# Side-chain edits in a minibinder against an ATP-dependent nuclease

The binder covers a largely helical surface of an ATP-dependent nuclease from Pseudomonadota, where exposed leucine and tryptophan side chains lie beside acidic and polar ones.

Target sequence: MFDSLANLSRHNIQITLCTHSSALINVDQYKSICIVRKDSEAIGTRICQCTEEIFTGSDRDDFQLSSWLNPDRNELFFAKRVLLVEGPTEKAIIPRLAKNLDVFRYDYTLVDCASKSSIPLYCKLLNLFQIPYTAIYDTDLHNHKDESALTVAKRQTSELLAAINPDFGKSVSFEIDIENELGFIAKGKNKPYSALLKIEEGDYVIPGQLAQKITNIYE

Starting minibinder, 90 residues: SNFIRYTYNILKDQPAGEILRKVDMIRQVLLGAARESRTRAEAQRMADTMREIVRLIKQLAAERGDPDLQRRLQEAADRLEAQARAIPFN

Every structure and outcome described here is computed, and none rests on a binding measurement. Each trial edits the template, the best binder up to that point.

## 1. A61R

Ala61, in binder helix 3, has no stable contact with the target. Predicted affinity is higher with arginine, and A61R enters the template.

Arg61 makes no stable contact either, although binder Arg21 gains a hydrogen bond to target Ser117 and binder Leu31 now meets target Pro88. Any effect is presumably indirect.

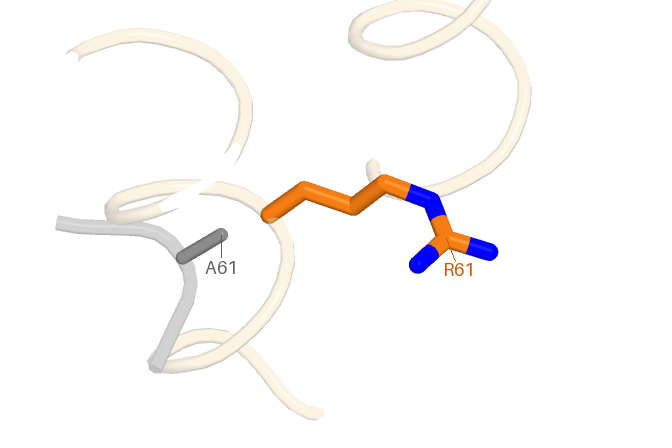
A61R, with the old side chain gray and the new one orange; target residues, otherwise blue, are too distant to appear. These views use one predicted model apiece and draw its polar contacts as dashes; the discussion ignores those that don't recur across predictions.

## 2. F3L, Y6P and E18D

In binder helix 1, Phe3 rests on target Trp68 and Leu69, and Tyr6 on target Gln64, Leu65 and Trp68. Glu18, in helix 2, grazes target Ser58. The variant scores below the template.

Leu3 keeps both partners, Pro6 reaches only Trp68, and Asp18 has no lasting contact. Proline removes a broad ring and can distort a helix, making it a plausible cause, though the edits are not separated.

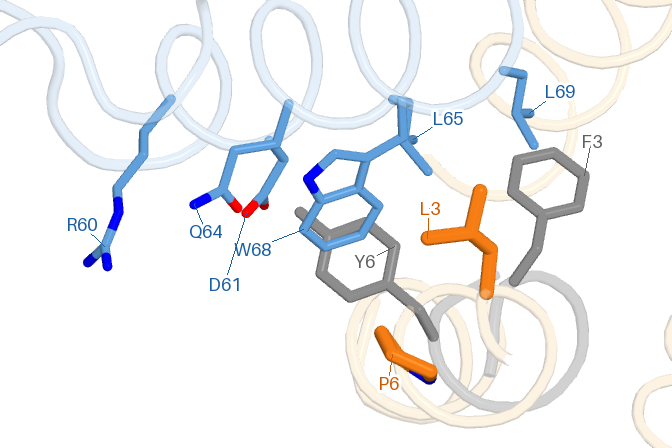
Y6P and F3L beside target Gln64, Leu65, Trp68 and Leu69.

## 3. K22H, M25K and E36I

Along binder helix 2, Lys22 hydrogen-bonds to target Ser58 and pairs with Asp62, Met25 lies against target Asp62, Leu65 and Ala114, and Glu36 forms a salt bridge with target Lys91. The calculation strongly disfavors the combination.

The binder adopts another pose, with His22 disengaged, Lys25 at target Leu69 and Ile36 on target Trp68. Removing salt bridges while placing a charge in a packing position probably undermines the original arrangement.

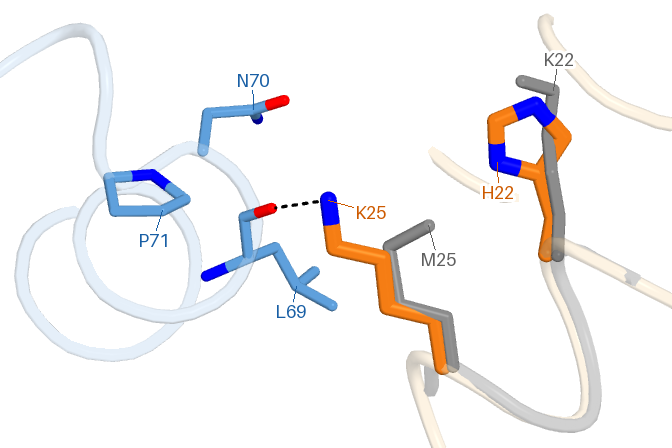
M25K and K22H near target Leu69, Asn70 and Pro71, with the old binder superposed on the new pose.

## 4. R35W

Arg35, in binder helix 2, touches target Pro192. With tryptophan, predicted affinity is essentially unchanged, and the template keeps arginine.

Trp35 spreads over target Ala92, Pro192, Tyr193 and Leu196, but the contacts gained in trial 1 disappear. Gains and losses may cancel.

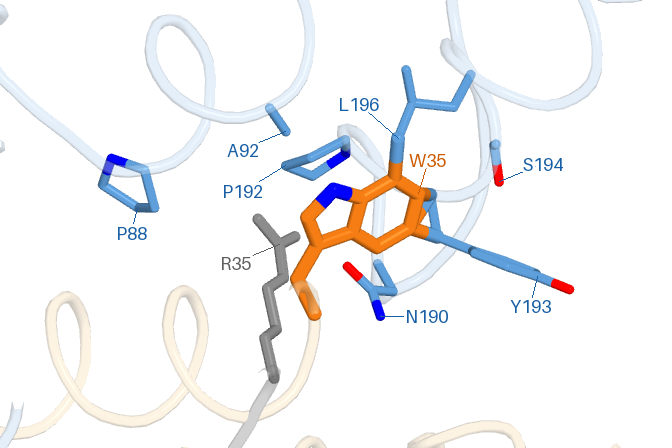
R35W among target Ala92, Pro192, Tyr193 and Leu196.

## 5. R21K

Arg21, in binder helix 2, forms a salt bridge with target Asp62 and a hydrogen bond with Ser117. The edit is expected to hurt greatly.

The binder can no longer be placed reliably. Because lysine preserves the charge, arginine's longer reach and forked hydrogen-bonding group seem to matter.

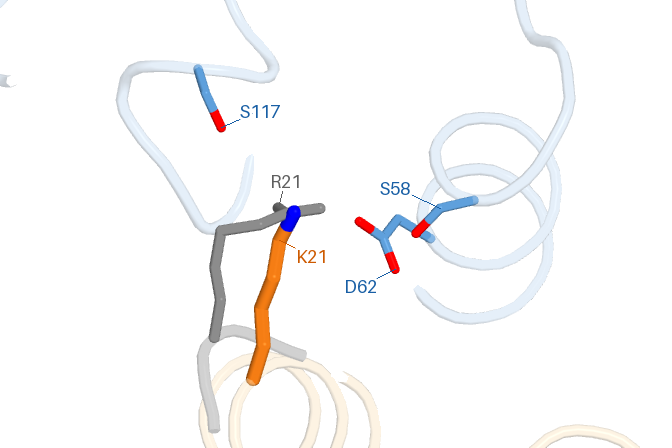
R21K with target Ser58, Asp62 and Ser117.

## 6. N2H, F3L and R35E

Binder Asn2 brushes target Trp68, Phe3 covers target Trp68 and Leu69, and Arg35 contacts target Pro192. Predicted affinity is much lower after these edits.

His2 has no stable partner, Leu3 retains the packing partners of Phe3, and Glu35 trades Pro192 for a hydrogen bond to target Asn190. The charge reversal may contribute, but these modest contact changes do not explain so large a drop.

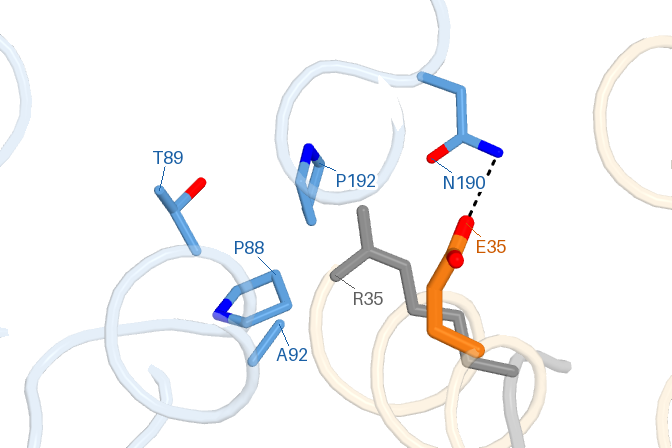
R35E near target Pro88, Asn190 and Pro192.

## 7. F3M, M25Q and P67R

Binder Phe3 and Met25 lie on the target patch that includes Leu65, Trp68 and Leu69, whereas Pro67, in binder helix 4, has no persistent contact. The variant scores far below the template.

The binder relocates, bringing Met3 to target Cys18, Thr19, His20 and Val36, and Gln25 to target Gln29. Altering two hydrophobic anchors together may release it from the original site.

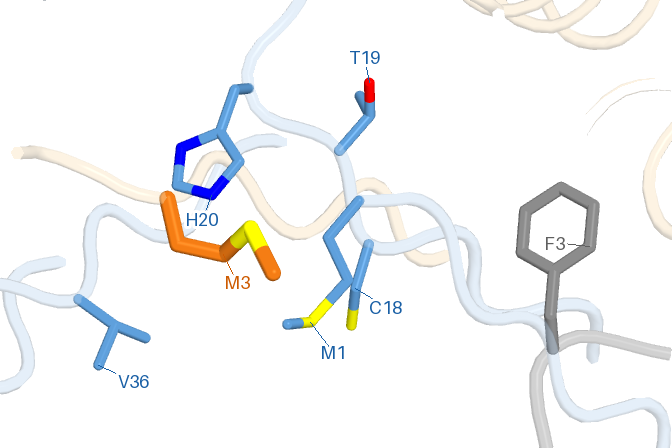
F3M near target Cys18, Thr19, His20 and Val36, with the old binder superposed on the new pose.

## 8. L30R

Leu30, in binder helix 2, makes only light contact with target Leu69. Arginine is strongly disfavored by the calculation.

No dependable pose emerges. A charge probably fits poorly beside this nonpolar surface, and leucine may also support the binder's own fold.

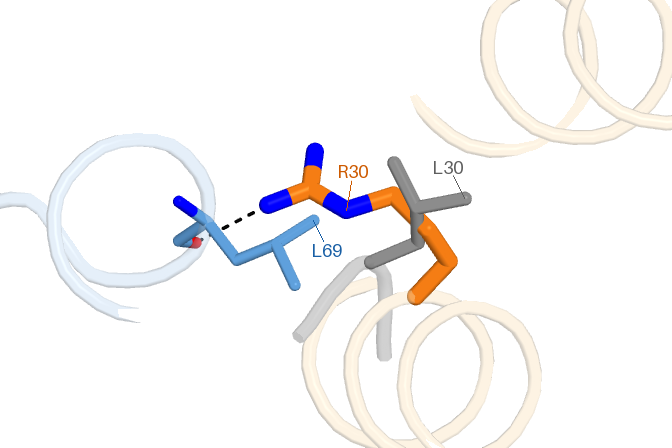
L30R beside target Leu69.

## 9. F3K, V29Y and E36F

Binder Phe3 contacts target Trp68 and Leu69, Val29 in helix 2 sits against target Ser66 and Leu69, and Glu36 pairs with target Lys91. Together the edits are expected to hurt substantially.

In a shifted pose, Lys3 and Tyr29 hydrogen-bond to the target backbone at Trp68 and Leu69, respectively, and Phe36 packs widely around target Pro88 and Tyr193. These gains apparently fail to offset the losses, which include the Phe3 ring and the salt bridge.

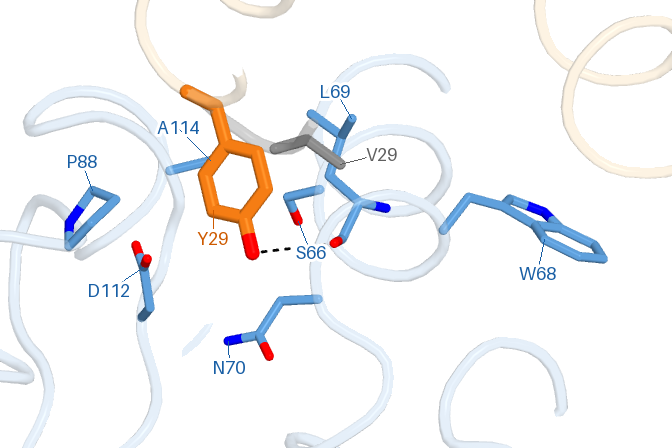
V29Y near target Ser66, Leu69 and Asp112.

## 10. F3M

This edit alone replaces the binder ring that spans target Trp68 and Leu69. Predicted affinity is lower.

Met3 holds only Trp68, and binder Tyr6 loses target Leu65. A flexible chain seems less able than the rigid ring to seat helix 1.

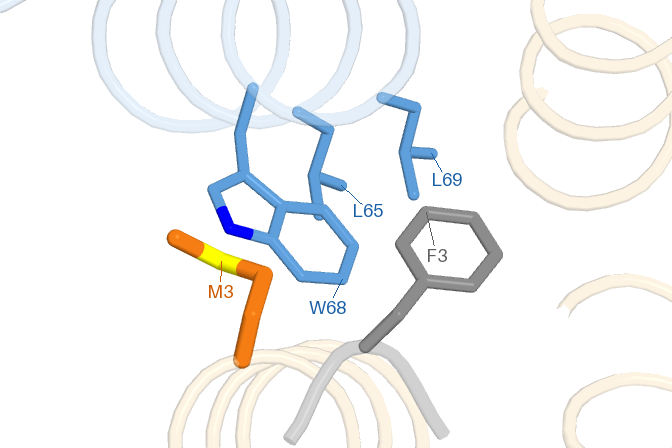
F3M with target Leu65, Trp68 and Leu69.

## 11. F3A

Binder Phe3, on target Trp68 and Leu69, is cut back to a methyl side chain. The variant scores below the template.

As with methionine, the Leu69 contact disappears and binder Tyr6 leaves target Leu65, though it gains a hydrogen bond to Gln64. Both single edits suggest that position 3 needs to bridge Trp68 and Leu69.

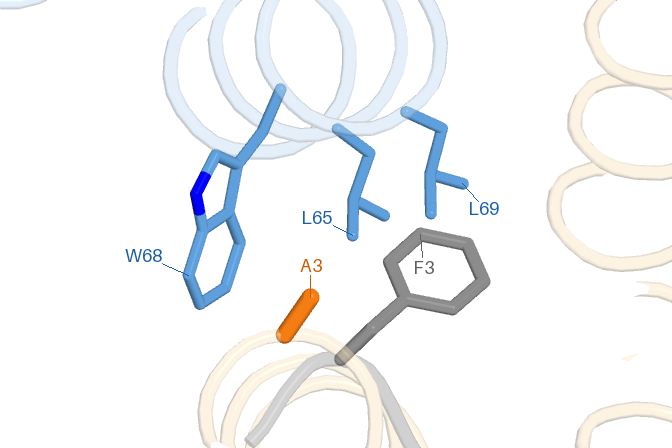
F3A with target Leu65, Trp68 and Leu69.

## 12. I10D, Q28L and E36W

Ile10, in binder helix 1, lies against target Asp61 and Leu65. In helix 2, Gln28 touches target Ala114 and Glu36 pairs with target Lys91. The calculation heavily disfavors this set.

The binder's placement becomes uncertain. Repulsion between the new Asp10 and target Asp61 is one possible cause, but the other edits may share responsibility.

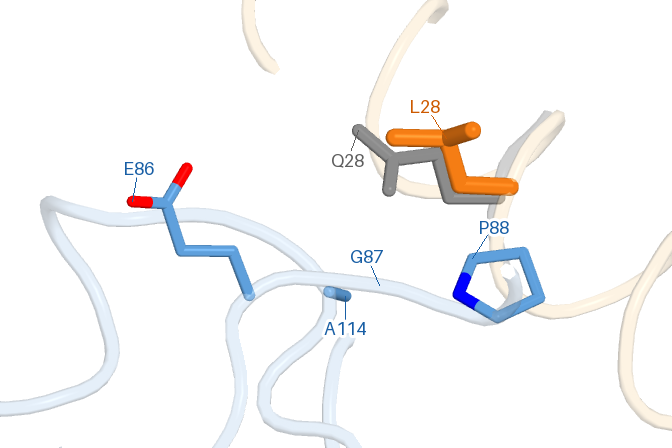
Q28L near target Pro88 and Ala114, with the variant superposed on the template's pose.

## 13. K22R

Binder Lys22 engages target Ser58 through a hydrogen bond and Asp62 through a salt bridge. Predicted affinity is far lower with arginine.

There is no reliable pose to inspect, but the bulkier end group may not fit where lysine does. As at position 21, preserving charge appears insufficient.

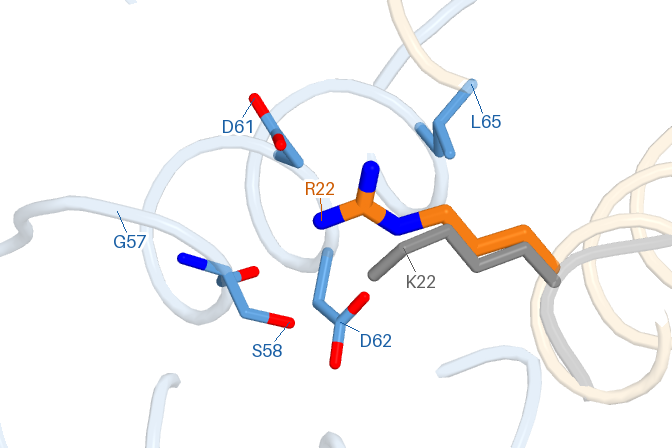
K22R near target Ser58 and Asp62, with the variant superposed on the template's pose.

## 14. Y6F, M25Y and V29A

Binder Tyr6 contacts target Gln64, Leu65 and Trp68, Met25 contacts target Asp62, Leu65 and Ala114, and Val29 contacts target Ser66 and Leu69. The combination is expected to help, and all three edits enter the template.

The pose shifts, with Phe6 keeping the same partners and Ala29 staying on Leu69. Tyr25 lies against target Leu69, Pro88, Asp112 and Ala114 and hydrogen-bonds to Asn70 and Asp112. A ring tipped with a hydroxyl plausibly suits this mixed surface, and the smaller Ala29, one turn away, may make room for it, although no edit can be credited alone. Binder Arg21 loses its bond to target Ser117, which therefore seems dispensable.

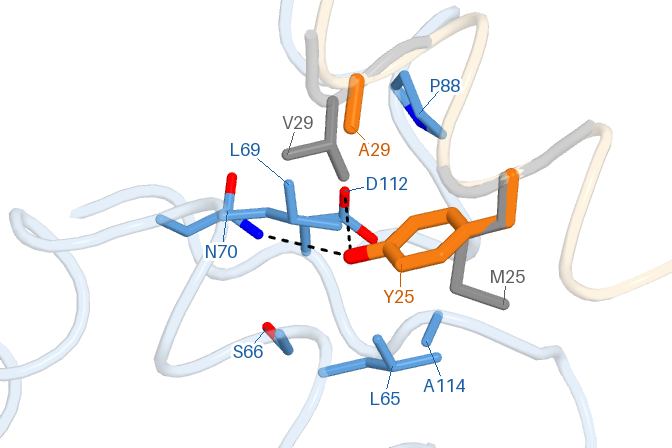
M25Y and V29A near target Leu69, Asn70, Pro88 and Asp112, with the old binder superposed on the new pose.

## 15. Y25Q

Binder Tyr25 combines packing around target Leu69 and Pro88 with hydrogen bonds to Asn70 and Asp112. The glutamine variant scores far below the template.

No well-defined pose remains. Glutamine can form hydrogen bonds but lacks the ring's reach and surface, which this template probably depends on.

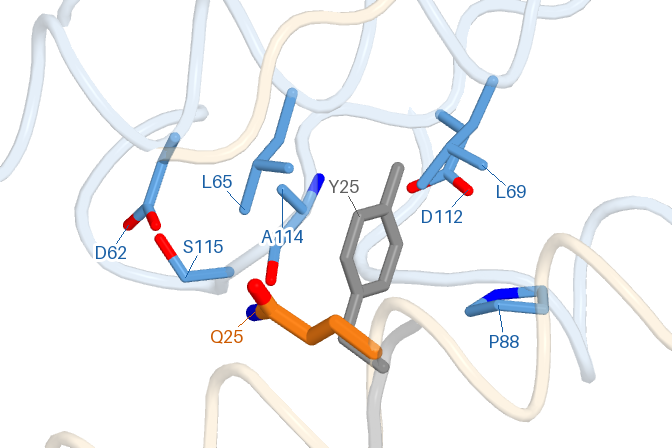
Y25Q near target Leu69, Pro88 and Asp112, with the variant superposed on the template's pose.

## The final design and what the target favors

The best design comes from trial 14 and carries Y6F, M25Y, V29A and A61R. It scores far above the starting binder, and its interface is predicted with confidence.

Final sequence: SNFIRFTYNILKDQPAGEILRKVDYIRQALLGAARESRTRAEAQRMADTMREIVRLIKQLRAERGDPDLQRRLQEAADRLEAQARAIPFN

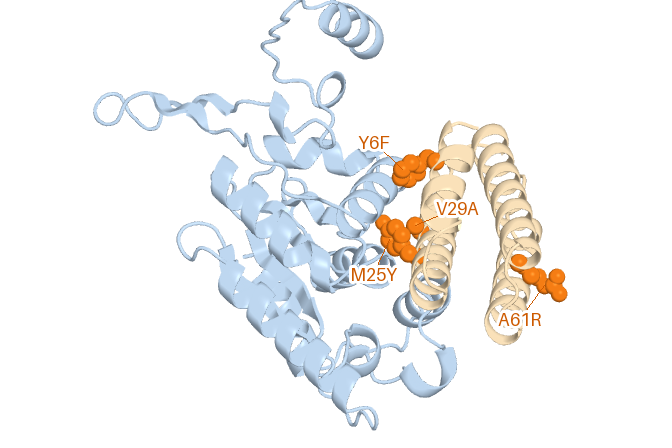
The final complex, with the target pale blue, the binder pale orange and the side chains changed by Y6F, M25Y, V29A and A61R as orange spheres.

The predictions favor a hydrophobic binder face over target Leu65, Trp68 and Leu69, built from rings at positions 3 and 6 together with Ile10, Ile26 and Leu30. Beside it, target Asp62 is best served by arginine at binder position 21 and lysine at 22. Tyrosine at 25, accompanied by alanine at 29, extends the interface to target Asn70 and Asp112. Binder Gln28, Leu31 and Arg35 cover the edge around target Pro88 and Tyr193, where tryptophan at 35 brings no predicted gain.

The calculations argue against shrinking Phe3, exchanging lysine and arginine at 21 or 22, replacing Tyr25 with glutamine, or adding charge to the hydrophobic face. Proline in helix 1 is also suspect, though it is tested only alongside other edits. Extra contacts at the edge are not expected to make up for a weakened center.